Designing a minibinder against cfp10A

The target is the 9.5 kDa culture filtrate antigen cfp10A from Micrococcaceae.

Target sequence: MDMITVEVPSVLSSALEGQRSLQVPLPAEGTVRALLEVLGAQYPVFARRVRDERGEIRRYVNIFVGPENIRDLSGLDSQLYPGRTVLIMQSVAGG

Starting binder sequence: MEEAIRLVREAQRSLPRREAKARLLELSRRYPGRERKVLFLGARLAIVYGEAEQVVRSVREYLR

Backbone model:
Amino acid sequence: MDMITVEVPSVLSSALEGQRSLQVPLPAEGTVRALLEVLGAQYPVFARRVRDERGEIRRYVNIFVGPENIRDLSGLDSQLYPGRTVLIMQSVAGG
Amino acid sequence: MEEAIRLVREAQRSLPRREAKARLLELSRRYPGRERKVLFLGARLAIVYGEAEQVVRSVREYLR
């Protein structure tokens, strides 16, 4: 009930102990920022793949809450609700 | 799955990005399982990429 499903492509799952999908408790603040802080506390390599040293989402990283890219919402301050799926993936930059 | 991929490609080629997103979201509600996932991911990516083949490639790589 108070969980967020986080999904990632296989390339990012290596930084999450091989998980493509995981359940994360909804943070009290209820923001994407707070969710990433919870994940980063457990998976620091994952955190570095998603945000740079300034705390900004890396240019080629897309984060979706349901169907919406957070860049079209409030960015890291975008609100999460229980049961939502958050997809975190990198753009296909080419080989 | 190939029908869902075709629909993603056609929507991206036929419509402006925001309309392609809306169309693909609507279509995704009509399909179950893997086809729904393809269409829904396509809708998400319709704004991200400027070309249908980039969207399709990203969908295929995610599902691999």

All structures and binding effects here are computed rather than measured.

1. The binder swaps K21F and Y49M mean a large predicted loss in complex formation. In the parent sequence, K21 on helix 2 forms a salt bridge with target E68, while loop residue Y49 rests against target S91 and hydrogen-bonds to the backbone of V92. The variant has no reliable docked position, perhaps because it lacks both the charge and the hydroxyl, and is dropped.

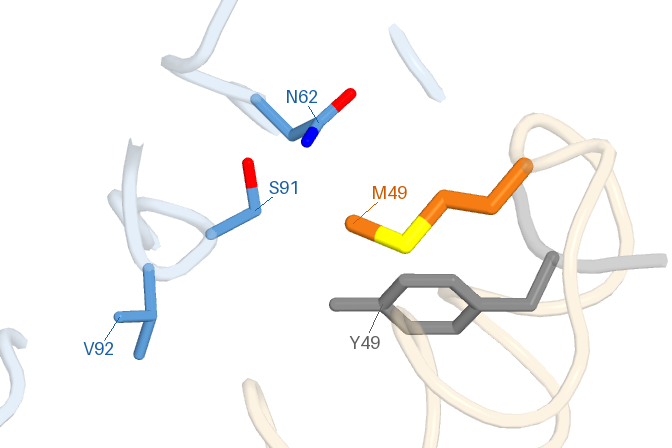
Y49M near target N62, S91 and V92, with the old side chain gray, the new one orange and target residues blue. In every panel, a dashed line is a polar contact in that particular model; the text goes by what most predictions agree on, which may be fewer bonds.

2. The takeaway for S28A and P32R is that predicted binding holds steady. Neither binder position, on helix 2 and in a loop respectively, engages the target before or after. Binder L45 trades target F64 for M89, one hydrophobic partner for another. The parent sequence stays.

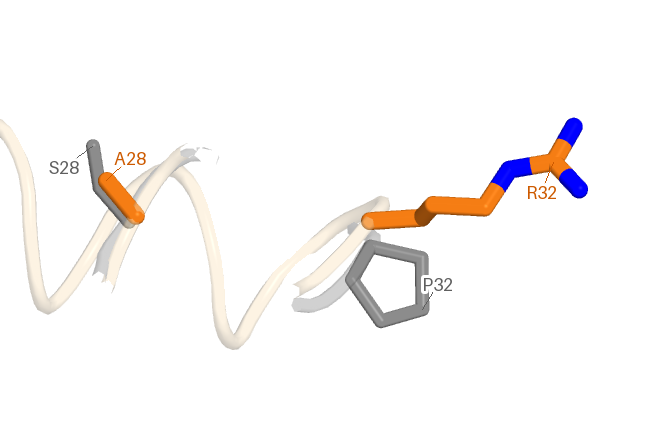
S28A and P32R, with no target residue close enough to draw.

3. R6N, V38A and S58V have a strongly unfavorable effect on modelled binding. Only binder S58, on helix 4, has a partner in the parent sequence, target V92. No dependable complex emerges. Shrinking V38 on helix 3 might loosen the binder's own fold, but the contacts don't establish a cause.

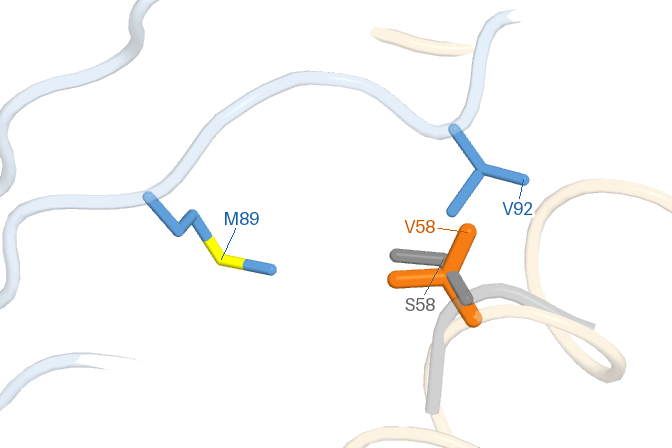
S58V laid onto the parent's pose, near target M89 and V92.

4. Y49G and Y62K send predicted binding sharply downward. Binder Y62, on helix 4, lies against target V8, P9 and L87, and its backbone hydrogen-bonds to target R20. Lysine would bring a charge to that hydrophobic patch, while glycine removes the side chain that reaches target S91 and V92. Either could explain why the variant fails to dock convincingly.

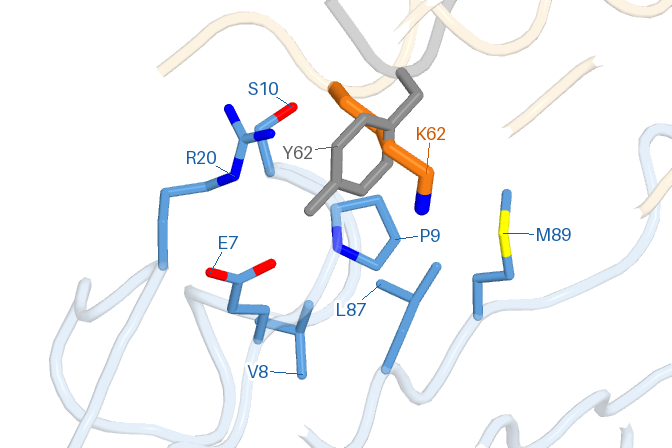
Y62K laid onto the parent's pose, near target V8, P9, R20 and L87.

5. A22R, S28A and L63F are predicted to stabilize the complex greatly. None of these binder positions, on helices 2 and 4, touches the target consistently before or after, though binder K21 gains a hydrogen bond to the backbone of target P67. The benefit may be indirect, through how the helices sit, and can't be assigned to one swap. All three enter the parent sequence.

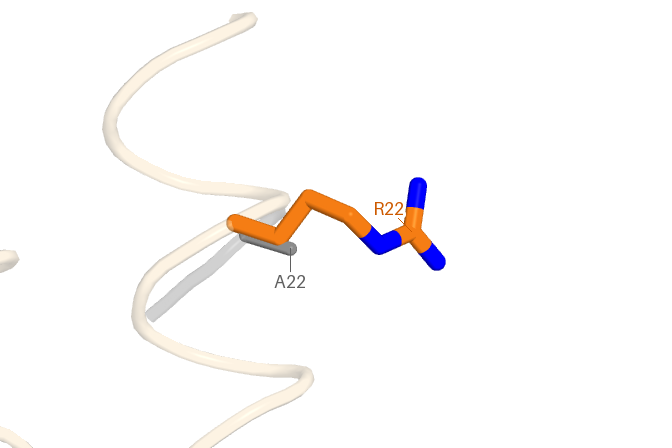
A22R, with no target residue close enough to draw.

6. For R44F with Y49V, we'd expect much weaker binding than the parent's. Binder R44, on helix 3, lies against target F64, P67 and L87 and hydrogen-bonds to the backbone of G66. Phenylalanine offers hydrophobic surface but no side-chain donor, and valine has less reach than binder Y49 toward target S91. With no trustworthy placement for the variant, both explanations are tentative.

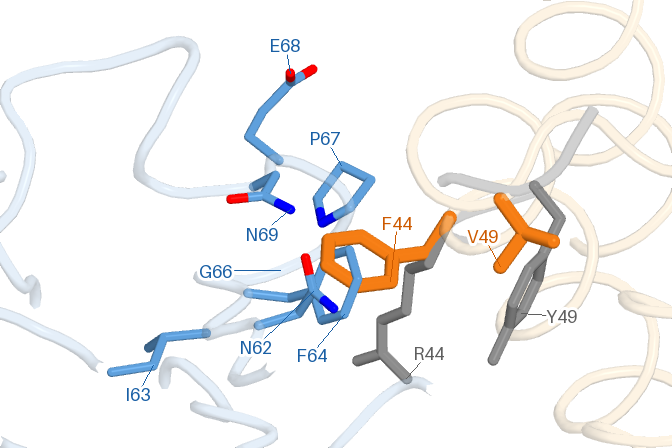
R44F and Y49V laid onto the parent's pose, near target N62, F64, G66 and P67.

7. K37R, I47G and G50P bring a predicted gain in complex formation. Binder I47 only grazes target D72, none of the new residues holds a target contact, and binder K21 loses its salt bridge with target E68. The contacts therefore don't explain the gain, though glycine and proline might favorably reshape the loop after helix 3. All three swaps carry forward.

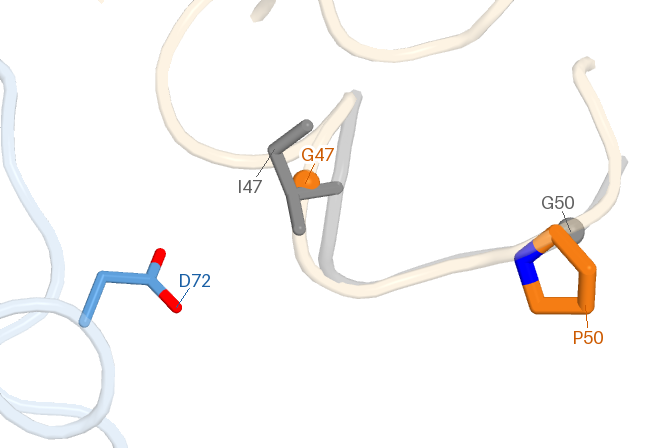
I47G and G50P near target D72.

8. With V48L, R57L and Y62W, the takeaway is that predicted binding deteriorates. In the binder's loop, L48 keeps target N62 but loses F64, and on helix 4, L57 gives up target V92. Binder W62 retains the tyrosine's contacts and adds target E7 and M89. Broader coverage by one side chain doesn't guarantee a better design overall, and the parent sequence stays.

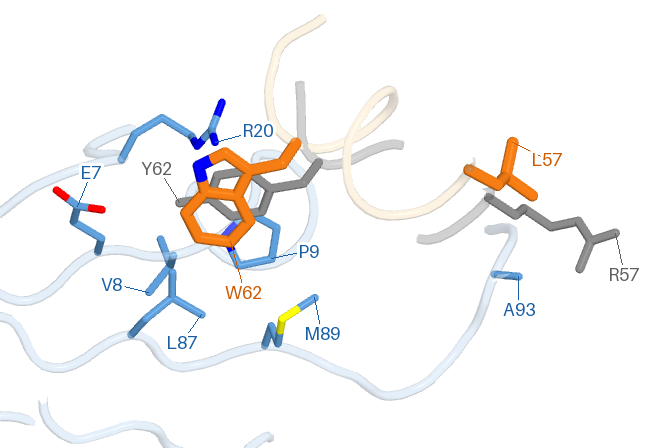
Y62W and R57L near target E7, V8, P9, L87 and M89.

9. The computed effect of V48Y, Y49V and Y62E on binding is strongly unfavorable. The variant has no credible bound arrangement. Tyrosine may crowd the spot where binder V48 meets target N62 and F64, valine cannot supply binder Y49's hydrogen bond, and glutamate seems a poor match for the nonpolar target residues V8, P9 and L87.

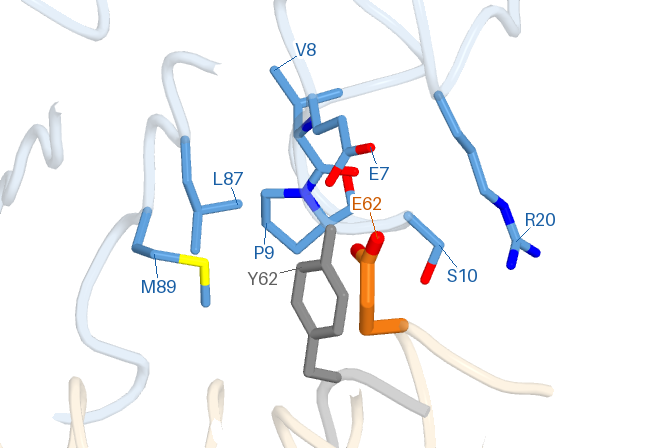
Y62E near target V8, P9, R20 and L87.

10. Q12H and R57A move predicted binding upward. Binder position 12, on helix 1, has no lasting target contact either way, and A57 loses the arginine's contact with target V92. Meanwhile, binder R17 on helix 2 gains a salt bridge with target D72, a plausible source of the benefit. Both swaps join the parent sequence.

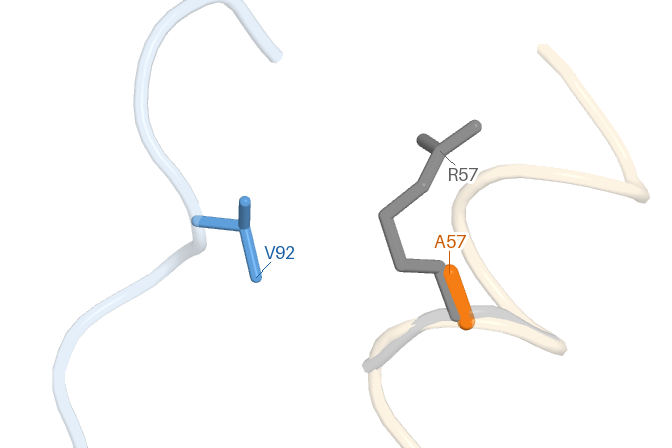
R57A near target V92.

11. R17K and F40N destabilize the modelled complex. Binder K17 keeps the positive charge but only brushes target D72, so the salt bridge goes. On helix 3, binder F40 covers target G66 and P67, which the smaller, polar asparagine no longer does. Arginine's reach and the ring's flat face may each matter, but this round doesn't separate them.

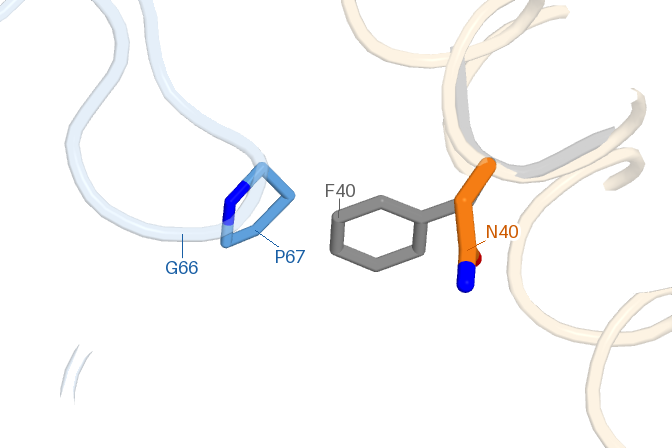
F40N near target G66 and P67.

12. For K21V with Y62L, we'd expect binding far weaker than the parent's. Valine cannot make binder K21's hydrogen bond to the backbone of target P67. Leucine keeps binder position 62 hydrophobic but may fit target V8, P9 and L87 less well than a ring. The variant's placement is too uncertain to check this.

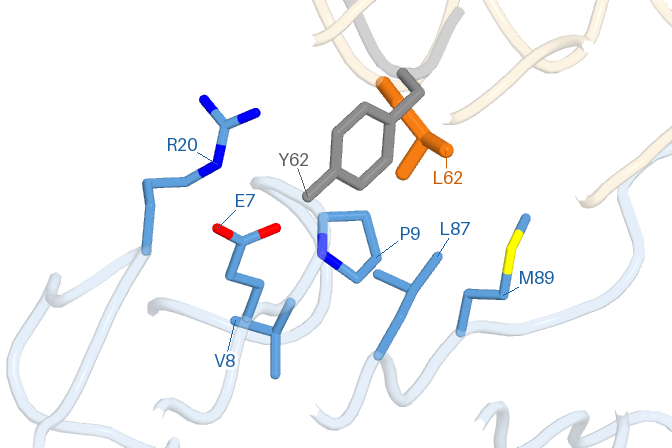
Y62L near target V8, P9, R20 and L87.

13. The predicted consequence of L25N, R44Y and Y49Q is a large loss in complex formation. Asparagine makes binder position 25, on helix 2, polar where leucine meets target P67. Tyrosine may not reproduce binder R44's flexible fit around target F64 and G66, and glutamine lacks binder Y49's ring. No reliable complex remains to show which matters most.

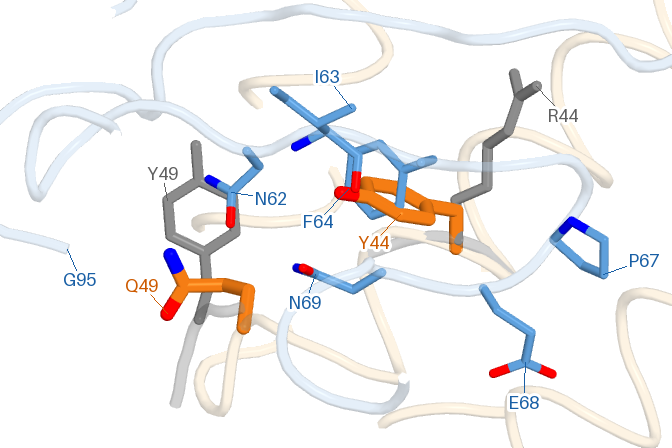
R44Y and Y49Q laid onto the parent's pose, near target N62, F64 and P67.

14. For F40W, R44Y and Y62D, the upshot is that modelled binding deteriorates badly. Binder F40 and R44 both meet target G66 and P67, so bulkier rings could crowd that loop. Aspartate would also put a short, charged side chain by target V8, P9 and L87. These are inferences from the parent, since the variant's docking is unresolved.

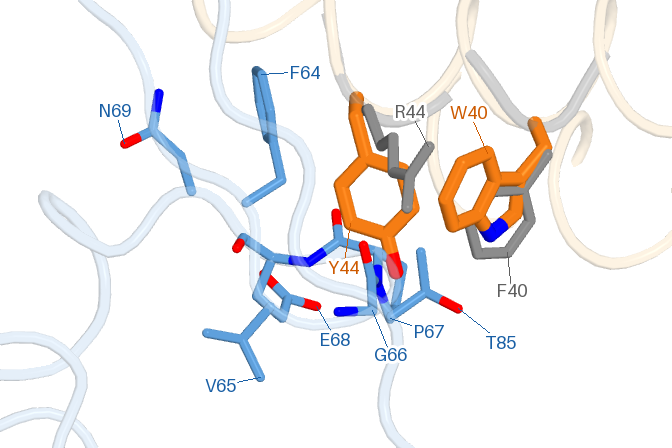
R44Y and F40W laid onto the parent's pose, near target F64, G66 and P67.

15. K21R and Y62I are strongly unfavorable for predicted binding. Arginine could in principle still donate binder K21's hydrogen bond to target P67, so I'd suspect the branched isoleucine replacing the ring against target V8, P9 and L87. However, the variant doesn't settle into a clear position, and neither swap is tested alone.

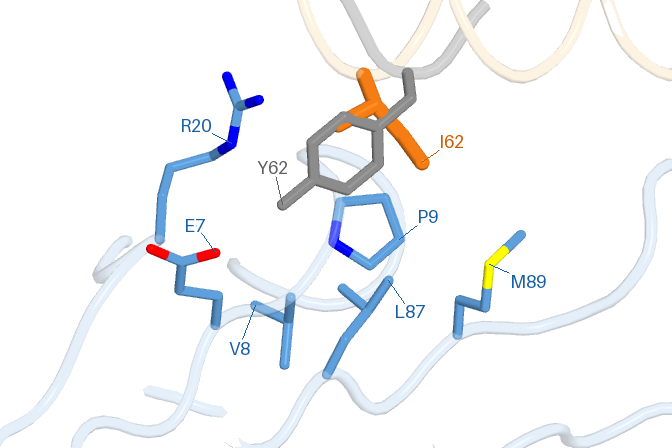
Y62I near target V8, P9, R20 and L87.

16. With R6D, F40L and S58V, the predicted direction for binding is downward. Binder position 6 stays out of contact, and V58 meets target V92 where serine only skims M89. However, binder L40 loses target G66 and P67, and binder V48 loses target N62. Leucine, like asparagine, misses the phenylalanine's contacts, suggesting that shape matters as well as hydrophobicity.

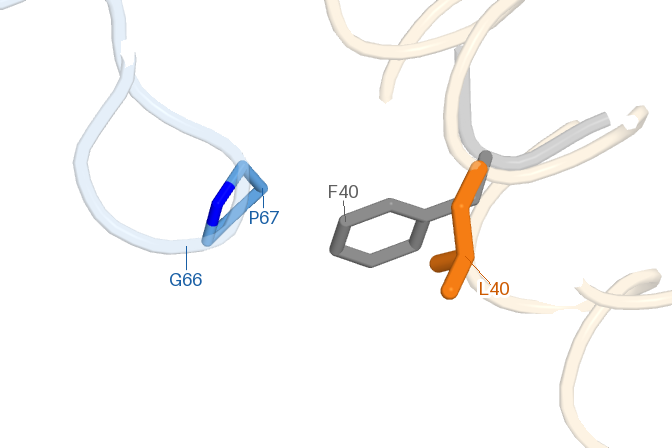
F40L near target G66 and P67.

17. L25F and R44L greatly destabilize the predicted complex. Binder F25 still meets target P67. Binder L44 keeps target F64 and P67 but loses L87 and the hydrogen bond to G66. The binder's R17 salt bridge and K21 hydrogen bond also disappear. Arginine's length and polar tip may help seat the whole binder, although the larger F25 could also shift helix 2.

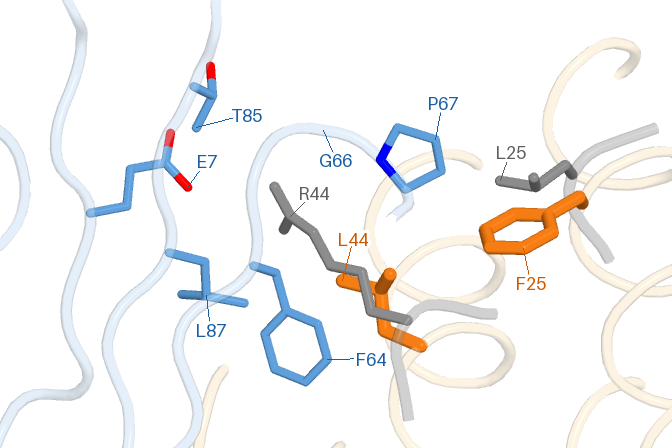
R44L and L25F near target F64, G66, P67 and L87.

18. We'd expect the F40N, Q54R and Y62F variant to bind much more weakly than the parent. On helix 4, binder F62 preserves the tyrosine's contacts, and R54 newly reaches target G94 and G95, hydrogen-bonding to the G94 backbone. Binder N40 again loses target G66 and P67. That is the visible cost, though the other swaps may contribute.

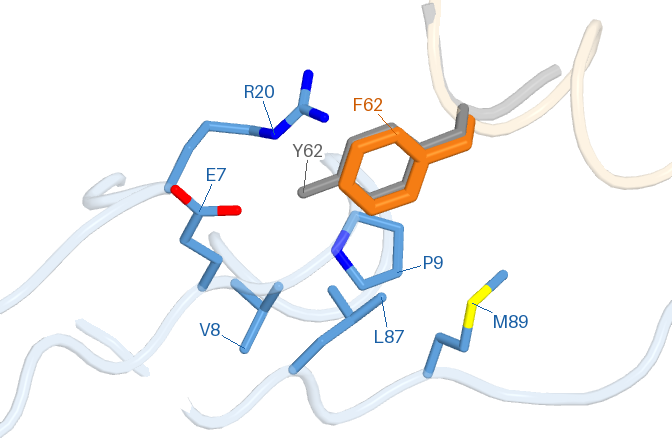
Y62F near target V8, P9, R20 and L87.

19. L41Y, Q54N and Y62F give a large computed loss in complex formation. Binder L41, on helix 3, lightly touches target L87 and M89, while binder Q54 has no regular partner. This variant can't be placed reliably. Since F62 keeps its contacts in round 18, crowding by Y41 is a reasonable suspect, but the missing hydroxyl at 62 may also matter.

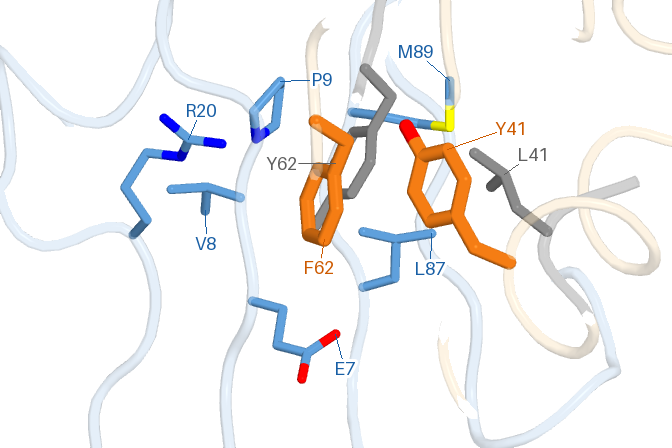
Y62F and L41Y near target V8, P9, L87 and M89.

The best design is the parent sequence from round 10, carrying Q12H, A22R, S28A, K37R, I47G, G50P, R57A and L63F. Its interface is confidently modelled, and its predicted binding is far better than the starting design's.

Final sequence: MEEAIRLVREAHRSLPRREAKRRLLELARRYPGRERRVLFLGARLAGVYPEAEQVVASVREYFR

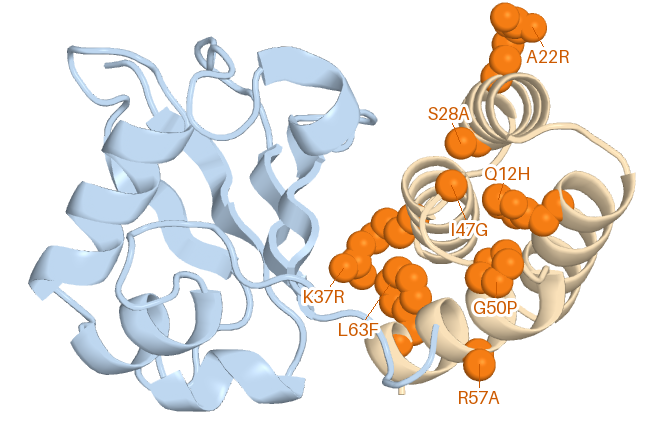
The final complex, with the target pale blue, the binder pale orange and side chains that differ from the start as orange spheres.

The predictions favor a binder that covers the target's G66 and P67 loop and hydrogen-bonds to its backbone. On the binder, that means phenylalanine at 40, a hydrophobic residue such as leucine at 25, lysine as a donor at 21, and arginine at 44, which also reaches target F64 and L87. They also favor tyrosine at binder position 62 for target V8, P9 and L87, tyrosine at 49 for target S91 and V92, a compact valine at 48 beside target N62, and arginine at 17 to pair with target D72.

They disfavor charged or aliphatic side chains at binder position 62, smaller ones at 40, and replacing R44 or Y49. Even other aromatics at 62 appear only in variants predicted to be weaker. Every round combines swaps, so these preferences are inferences. The predicted gains all come from new side chains with no steady target contact, which favors keeping the anchors and varying the scaffold around them.